Side-chain changes in an antibody Fv directed at an archaeal initiation factor

An arginine on a β-strand marks the site studied here on translation initiation factor 1A from Archaeoglobus fulgidus. Its side chain offers both a positive charge and a long, flat-tipped surface, and it is followed in the sequence by a short loop and a helix rich in basic residues. The binder was an antibody Fv.

Target sequence: MSSEDDVIRVRLPDRKKGELFGVVTSMLGAGHIKVRCEDGVERLARIPGKMRKKIWIREGDVVIVVPWSFQKDRADIVWRYTNPQVEWLERKGYLKF

Starting Fv: VH: QVQLQESGPGLVKPSETLSLTCTVSGFSVSRYDWHWVRQAPGKGLEWLGVIDPDGDTEYNTPFTSRLTISVDTSKNQFSLKLSSVTAADTAVYYCARESVGELEHWGQGTLVTVSS VL: EIVLTQSPDFQSVTPKEKVTITCRASQSVDKALHWYQQKPDQSPKLLIKHATESVSGIPSRFSGSGSGTDFTLTINSLEAEDAATYYCQQTGDLLSTFGQGTKLEIK

Predicted starting complex, target first:
Amino acid sequence: MSSEDDVIRVRLPDRKKGELFGVVTSMLGAGHIKVRCEDGVERLARIPGKMRKKIWIREGDVVIVVPWSFQKDRADIVWRYTNPQVEWLERKGYLKF
Amino acid sequence: QVQLQESGPGLVKPSETLSLTCTVSGFSVSRYDWHWVRQAPGKGLEWLGVIDPDGDTEYNTPFTSRLTISVDTSKNQFSLKLSSVTAADTAVYYCARESVGELEHWGQGTLVTVSS
Amino acid sequence: EIVLTQSPDFQSVTPKEKVTITCRASQSVDKALHWYQQKPDQSPKLLIKHATESVSGIPSRFSGSGSGTDFTLTINSLEAEDAATYYCQQTGDLLSTFGQGTKLEIK
Repeated sequence: MSSEDDVIRVRLPDRKKGELFGVVTSMLGAGHIKVRCEDGVERLARIPGKMRKKIWIREGDVVIVVPWSFQKDRADIVWRYTNPQVEWLERKGYLKF
Repeated sequence: QVQLQESGPGLVKPSETLSLTCTVSGFSVSRYDWHWVRQAPGKGLEWLGVIDPDGDTEYNTPFTSRLTISVDTSKNQFSLKLSSVTAADTAVYYCARESVGELEHWGQGTLVTVSS
Repeated sequence: EIVLTQSPDFQSVTPKEKVTITCRASQSVDKALHWYQQKPDQSPKLLIKHATESVSGIPSRFSGSGSGTDFTLTINSLEAEDAATYYCQQTGDLLSTFGQGTKLEIK
């Protein structure tokens, strides 16, 4: 186990839940953002109310989304990465999309 | 089609609690943000508050101490309670479904009169 | 709180003419501004979303423009059934607000 890599404790998408990486491309207001997802699909994502109150999401942020099961162009935001976490993800090759 | 229907007492006594329910059909209450809006007779629209799919709420500032919005997923409903009412709370109350900020679907509205 | 101020409060209008209604926000709401029509004894009906976007089922004579703080609803050839009260709504903030309304009546 590498304790230096574990210090950051970077969350990864849970693929069994359909979670994907994405990059925020625009802010639409009312807790909605457009996200360019790693599968090549741009989605309209909802930011849950509890998350909107705790964190500020901006254009260019890296996020985890979970697409809606019956509407492929919609998703929920489930995570926003900090700058150190994004740098770690880049070093490990996770953000090649 | 998505349909919203407000229900509740049309007459409420001063100092009591106004309680309304919005019944949603054609869509799951668990997927969108749901709003309450009211309109006093002859007046404009007044936004009251919103509840999201996770049960998180936001209330318009004058109502933060008196207003509760809640959701009942088993009945596909969401509700409004407004405590300590006065004649100033007499209004038509609307429930509505948000899309991306905009209120795309509205109930027909229900008049609530606050009178002794 | 973001205050929306509509102008005019009331306008008597002639059929077939162009009508404009303005909405000014006290601070920027970007494009998060929506327009509604309300006829007597009816629920509000969404006309324009996100400042400029059309809504399915709404006549093409209705259009919206603006961004930031200054917004306009335009009716390009007024019909008699357009006599109603019009509201703007902002959703750029967690606390949404409506303008005070603009009532249009037919001359």

All structures and binding changes described here were computed by a model, and none was measured. Residues are numbered sequentially along each chain, without an antibody numbering scheme. Each variant was made from, and compared with, the best design up to that point, called the template.

In the starting model, heavy CDR-H2 presented acidic side chains to the arginine, target R46, and to target K53 in the helix. Heavy V100 rested on target H32 and L44, light L94 lay against target R52, and light T91 shared a backbone hydrogen bond with target A30.

The first variant carried heavy D33W, in CDR-H1, where the aspartate only grazed target R46. The change was predicted to impair binding. The complex could not be modelled reliably, but a bulky indole may have been a poor substitute for a small acid beside the arginine.

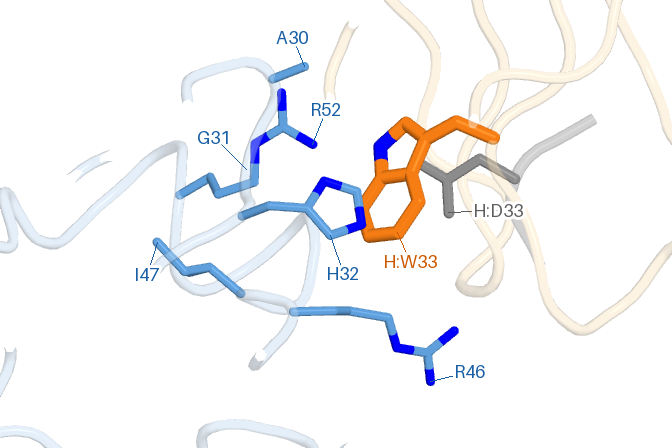
Heavy D33W near target A30, H32, R46 and R52, with the old side chain in gray, the new one in orange and target residues in blue. The close-ups each come from a single predicted structure, whose polar contacts are dashed; some don't hold up in repeat predictions, and the text doesn't count them.

Heavy E102Y in CDR-H3 was next combined with light D93S in CDR-L3. Neither acid had made a lasting contact with the target. This variant was expected to be a weaker binder, and its placement was uncertain. Direct contacts do not explain the result, although removing negative charge might have reduced attraction to a basic site.

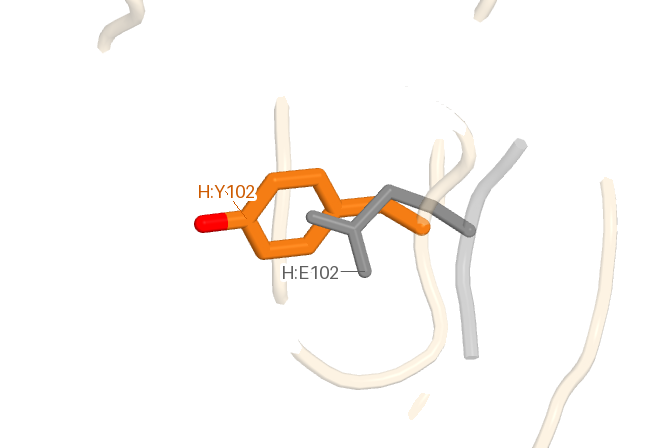
Heavy E102Y, with no target residue near enough to be drawn.

Heavy G101F put an aromatic ring on a CDR-H3 glycine that had lightly brushed target A30. The model predicted impaired binding and gave no dependable arrangement of the complex. The loop may have needed the small size or backbone freedom of glycine.

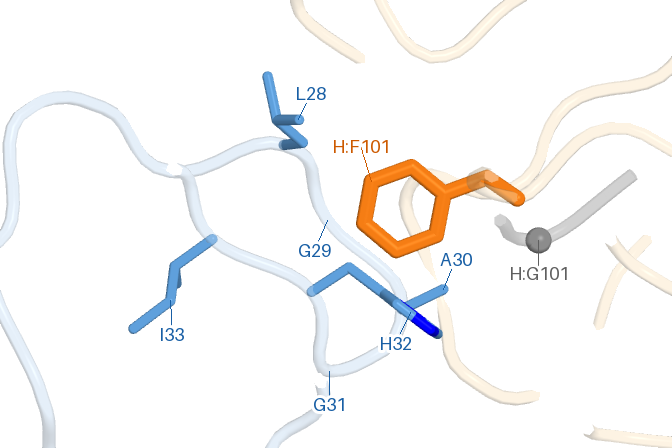
Heavy G101F beside the target segment from L28 to I33.

In heavy P53D/D56Q, both changes fell in CDR-H2. The proline had rested against target R46, while the aspartate had contacted target G49 and K50 and formed a salt bridge with K53. Weaker binding was expected of the pair. The new contacts could not be established, nor could the loss be assigned to either change alone.

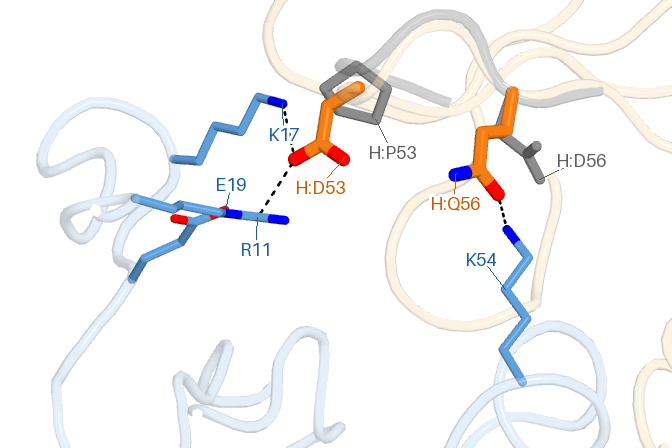
Heavy P53D/D56Q, with the old binder laid onto the new pose and target R11, K17, E19 and K54 drawn.

Heavy L103P replaced a CDR-H3 leucine that had no consistent partner on the target. It was predicted to impair binding, and no trustworthy complex emerged. Any effect was probably indirect, since proline restricts the backbone and could have reshaped the loop carrying heavy V100.

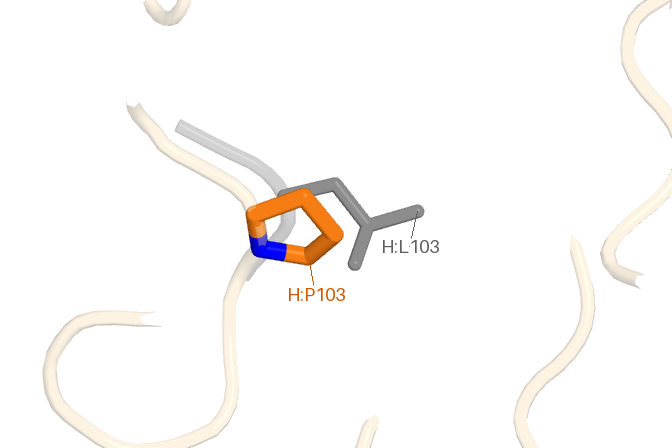
Heavy L103P, with no target residue within drawing distance.

Heavy D54Q/T57D altered a CDR-H2 aspartate that paired with target R46 and a threonine whose backbone hydrogen-bonded to target K53. The variant was expected to bind more weakly, and its geometry remained unresolved. The loop kept its net charge, which suggests that the location of the acid mattered, though either change could have been responsible.

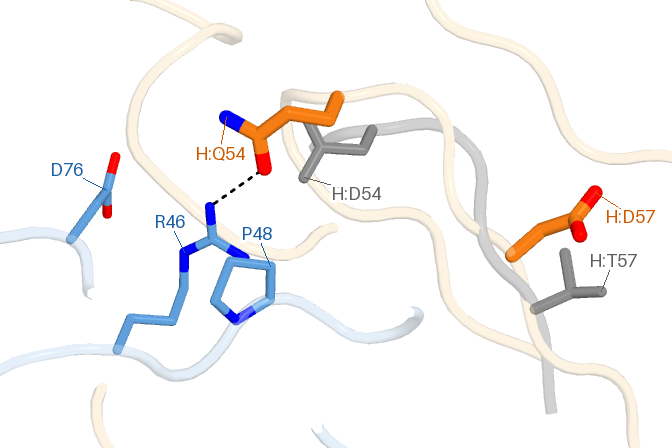
Heavy D54Q/T57D with target R46, P48 and D76.

Heavy S99H/G101I enlarged the CDR-H3 residues flanking heavy V100. The serine had been in marginal contact with target H32 and R74, and the glycine with target A30. Together the changes were predicted to impair binding, and the Fv could not be placed with confidence. As with heavy G101F, bulk at position 101 may have been unwelcome, but the histidine could also have contributed.

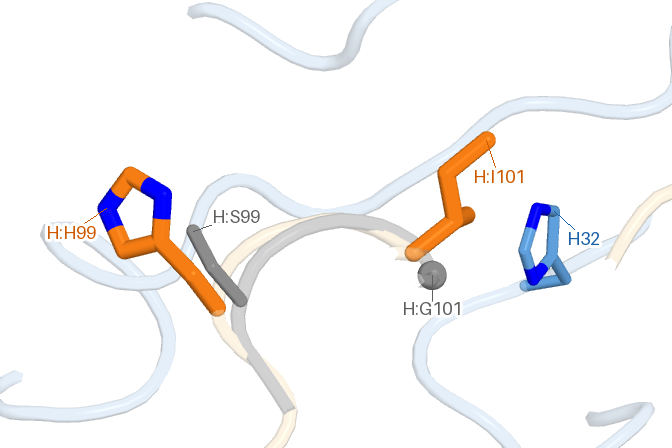
Heavy S99H/G101I near target H32, with the old binder laid onto the new pose.

Heavy E58P exchanged a CDR-H2 glutamate, salt-bridged to target K53, for proline. The prediction was for a weaker binder. No reliable structure was obtained, but proline cannot maintain an ion pair and may also have strained the backbone.

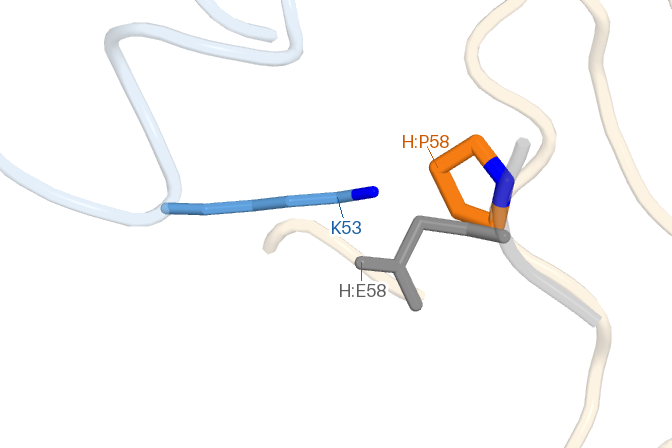
Heavy E58P and target K53.

Heavy E58Y put tyrosine in place of the same partner of target K53. This too was predicted to impair binding, again without a well-defined complex. Because such different replacements both fared poorly, loss of the negative charge was the simplest shared explanation. The starting design remained the template.

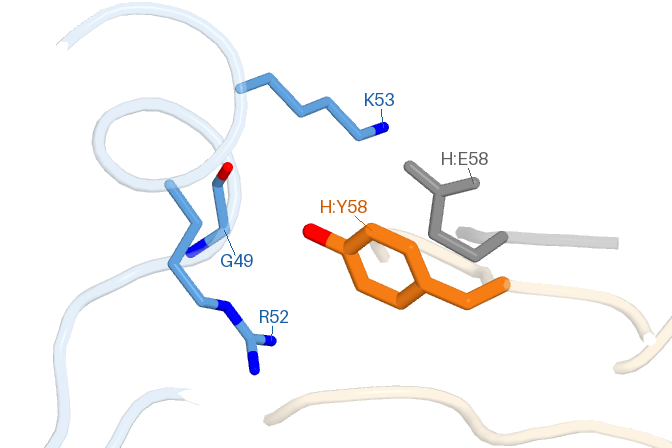
Heavy E58Y with target G49, R52 and K53.

Heavy P53L changed only the CDR-H2 proline that lay against target R46. It was predicted to improve binding greatly and became the template. The leucine kept the contact with R46 and also reached target W68, while heavy D56 lost its contact with target K50 and its salt bridge to K53. A longer nonpolar side chain presumably covered more of the arginine and the nearby indole, a role for which the aspartate tried earlier was ill suited.

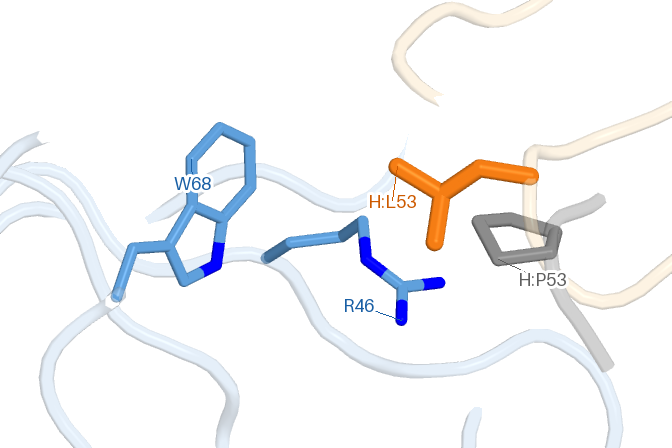
Heavy P53L with target R46 and W68.

On this template, heavy D54M was paired with light H50L. The aspartate had formed a salt bridge with target R46, and the CDR-L2 histidine had just reached target L28. The variant was expected to be a much weaker binder, and its contacts could not be defined. Both variants that removed heavy D54 had now fared poorly, which hinted that its charge was useful at this stage, although neither isolated the change.

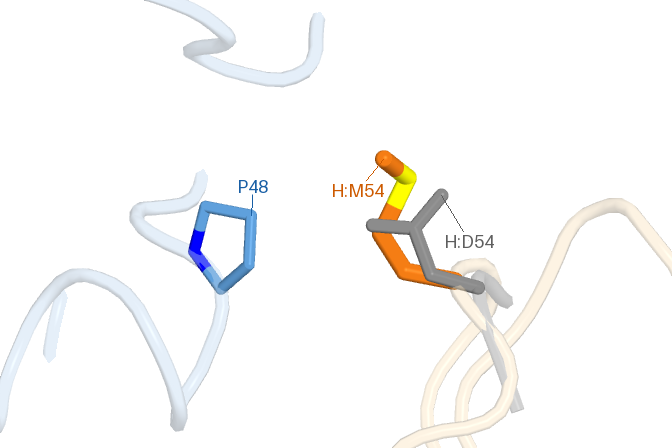
Heavy D54M near target P48, with the old binder laid onto the new pose.

Heavy D52E/E98Y involved CDR-H2 and CDR-H3. The aspartate had formed salt bridges with target R46 and R52 and a hydrogen bond to the backbone of target G49, whereas the glutamate had only skimmed target A30 and H32. The combination was predicted to impair binding severely and yielded no credible complex. An extra methylene may have displaced a closely fitted carboxylate, but the tyrosine could equally have done the damage.

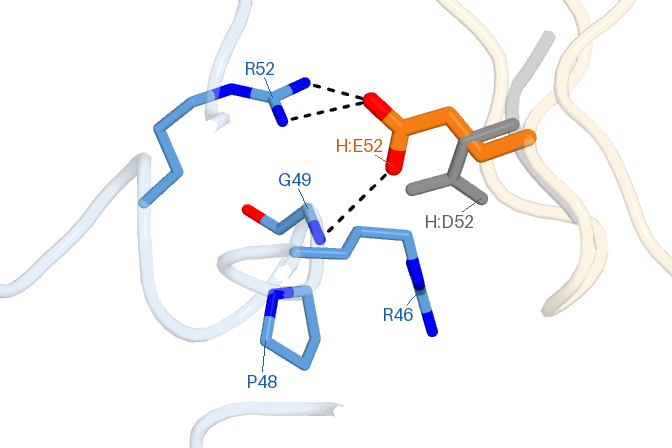
Heavy D52E among target R46, P48, G49 and R52.

Heavy L53W introduced an indole where the leucine had contacted target R46 and W68. The result was expected to be a stronger binder and was adopted as the template. The Fv shifted on the target, and the tryptophan lay against target R46, I47, P48 and D76, with a hydrogen bond to D76. Heavy F27 and Y32 gained contacts with target F70 and W68, respectively, and the backbone of heavy R31 hydrogen-bonded to target R46. In exchange, heavy D54 lost its salt bridge to that arginine, and heavy V100 lost a contact with target L28. The indole probably suited this spot because it combines a broad face, favorable beside arginine, with a hydrogen-bond donor.

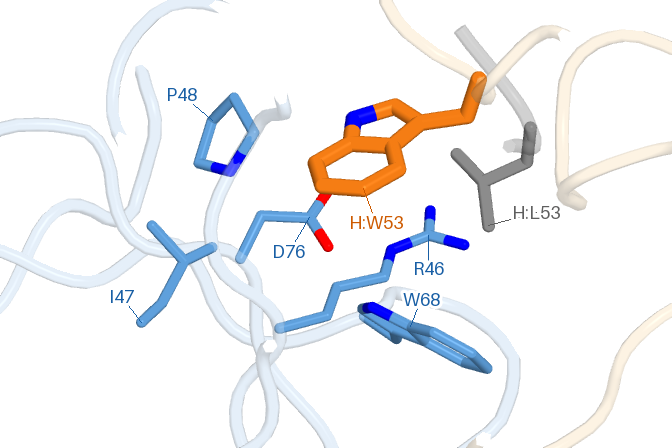
Heavy L53W with target R46, I47, P48, W68 and D76.

Heavy W53M substituted a flexible side chain for the ring that spanned target R46, I47, P48 and D76. It was predicted to impair binding, so the tryptophan stayed. The Fv shifted again, and methionine contacted target R46 and W68, as leucine had. Salt bridges returned from heavy D52 to target R46 and R52 and from heavy D54 to R46, but the contacts just gained by heavy F27, R31 and Y32 disappeared. The arrangement around the indole was apparently worth more than those ion pairs.

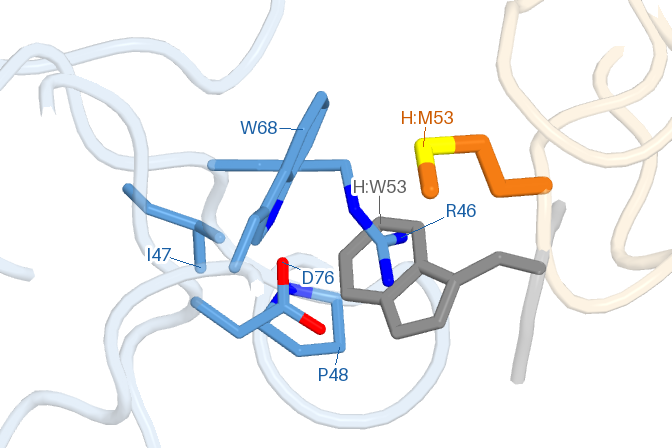
Heavy W53M with target R46, I47, P48, W68 and D76.

Light T91V swapped a hydroxyl for a methyl group on the CDR-L3 residue whose backbone bonded to that of target A30. Predicted binding was essentially unchanged, and the template was kept. Valine preserved the hydrogen bond and also leaned on A30. Elsewhere, heavy E58 gained a contact with target K53, and heavy F27 parted from target F70. A main-chain bond would plausibly tolerate a side chain of such similar shape.

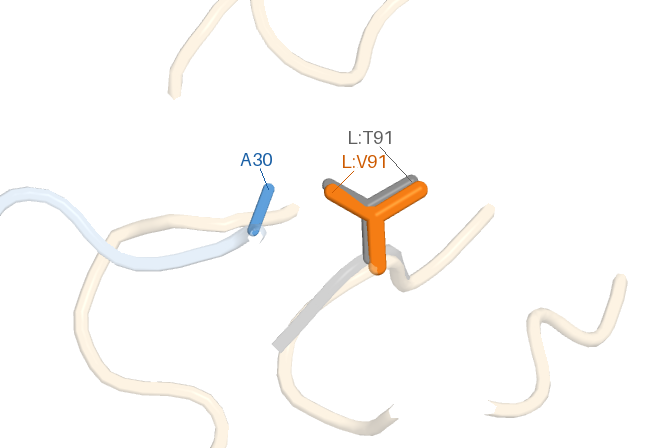
Light T91V and target A30.

Heavy V100K placed a charge in CDR-H3, where the valine sat on target H32 and L44. A weaker binder was expected. Lysine still touched both residues, and heavy D54 gained a contact with target P48 and a backbone hydrogen bond with K50. However, heavy F27 lost target F70, heavy Y32 lost target W68, and light T91 lost its bond to target A30. A long cation may have fitted poorly on this partly nonpolar patch of a basic site, disturbing contacts some distance away.

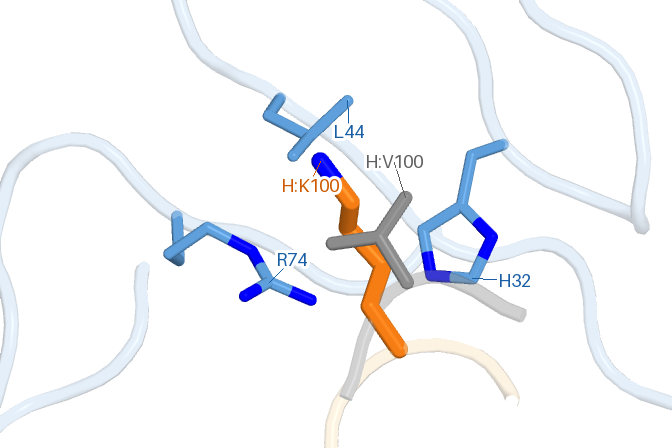
Heavy V100K with target H32, L44 and R74.

Heavy R31V was tested together with light G92V. The CDR-H1 arginine had touched target F70 and bonded through its backbone to target R46, and the CDR-L3 glycine had scarcely met target A30. The variant was expected to bind about as well as the template and was not carried forward. Heavy V31 kept both interactions, light V92 added a backbone hydrogen bond with target A30, and heavy Y32 lost contact with target F70. The interactions at heavy position 31 thus seemed not to require arginine.

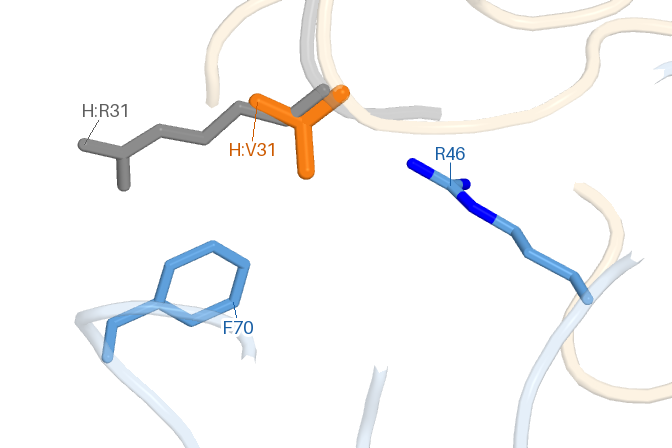
Heavy R31V with target R46 and F70.

Heavy Y32E/D56Y replaced a CDR-H1 tyrosine lying against target W68 and F70, along with a CDR-H2 aspartate that, in this template, contacted target G49 and K50 and paired with K53. The changes were predicted to improve binding slightly, and both were retained. The glutamate made only glancing contact with target R46, while the new tyrosine covered G49 and K50 without the salt bridge. Heavy F27 lost target F70, and heavy T57 lost its backbone bond to target K53. A ring against the helix or an acid near the arginine may have offset these losses, but the contacts do not clearly explain the gain, and neither change was tested alone.

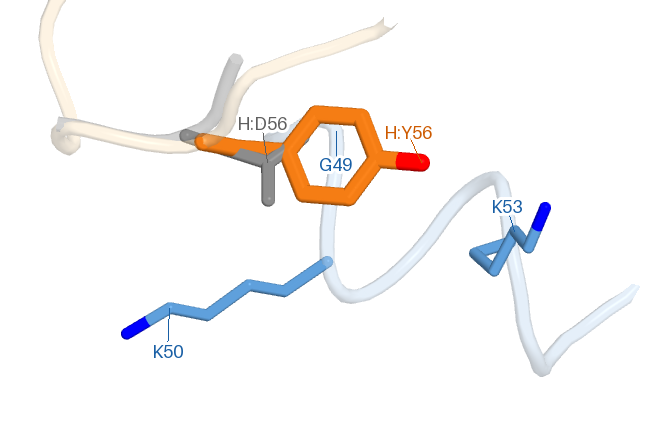
Heavy D56Y with target G49, K50 and K53.

This variant was the best design overall, differing from the start by heavy Y32E/P53W/D56Y with the light chain unchanged. It was expected to be a much stronger binder than the starting Fv, although its interface was modelled with only moderate confidence.

Final Fv: VH: QVQLQESGPGLVKPSETLSLTCTVSGFSVSREDWHWVRQAPGKGLEWLGVIDWDGYTEYNTPFTSRLTISVDTSKNQFSLKLSSVTAADTAVYYCARESVGELEHWGQGTLVTVSS VL: EIVLTQSPDFQSVTPKEKVTITCRASQSVDKALHWYQQKPDQSPKLLIKHATESVSGIPSRFSGSGSGTDFTLTINSLEAEDAATYYCQQTGDLLSTFGQGTKLEIK

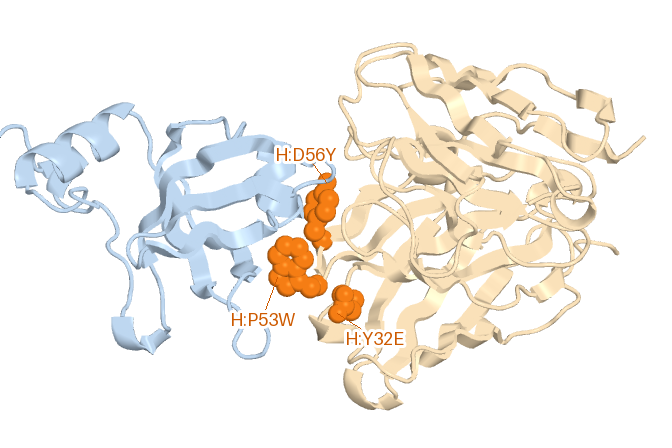
The whole final complex, with the target in pale blue, the binder in pale orange and the side chains that differ from the start as orange spheres.

Taken together, the predictions favored a large aromatic side chain at heavy position 53, lying against target R46 and extending to I47, P48 and D76. Leucine outperformed proline there, and tryptophan outperformed both leucine and methionine. Around this center, the favored interface used a short acid, heavy D52, to bond to the backbone of target G49, and a ring, heavy Y56, to cover G49 and K50. Nonpolar side chains met target H32 and L44 (heavy V100) and target R52 (light L94, which was never varied). Heavy R31 and light T91 supplied backbone hydrogen bonds to target R46 and A30, respectively, and both positions tolerated valine.

The predictions disfavored lysine at heavy position 100 and, in the starting design, tryptophan at heavy 33, bulk at heavy 101, proline at heavy 103 and either replacement of heavy E58. Changes to heavy D52 and D54 also warranted caution, though that evidence came only from paired changes. Even so, each predicted improvement gave up a salt bridge, which suggests that close coverage of the arginine and its neighbors mattered more at this basic site than preserving every ion pair.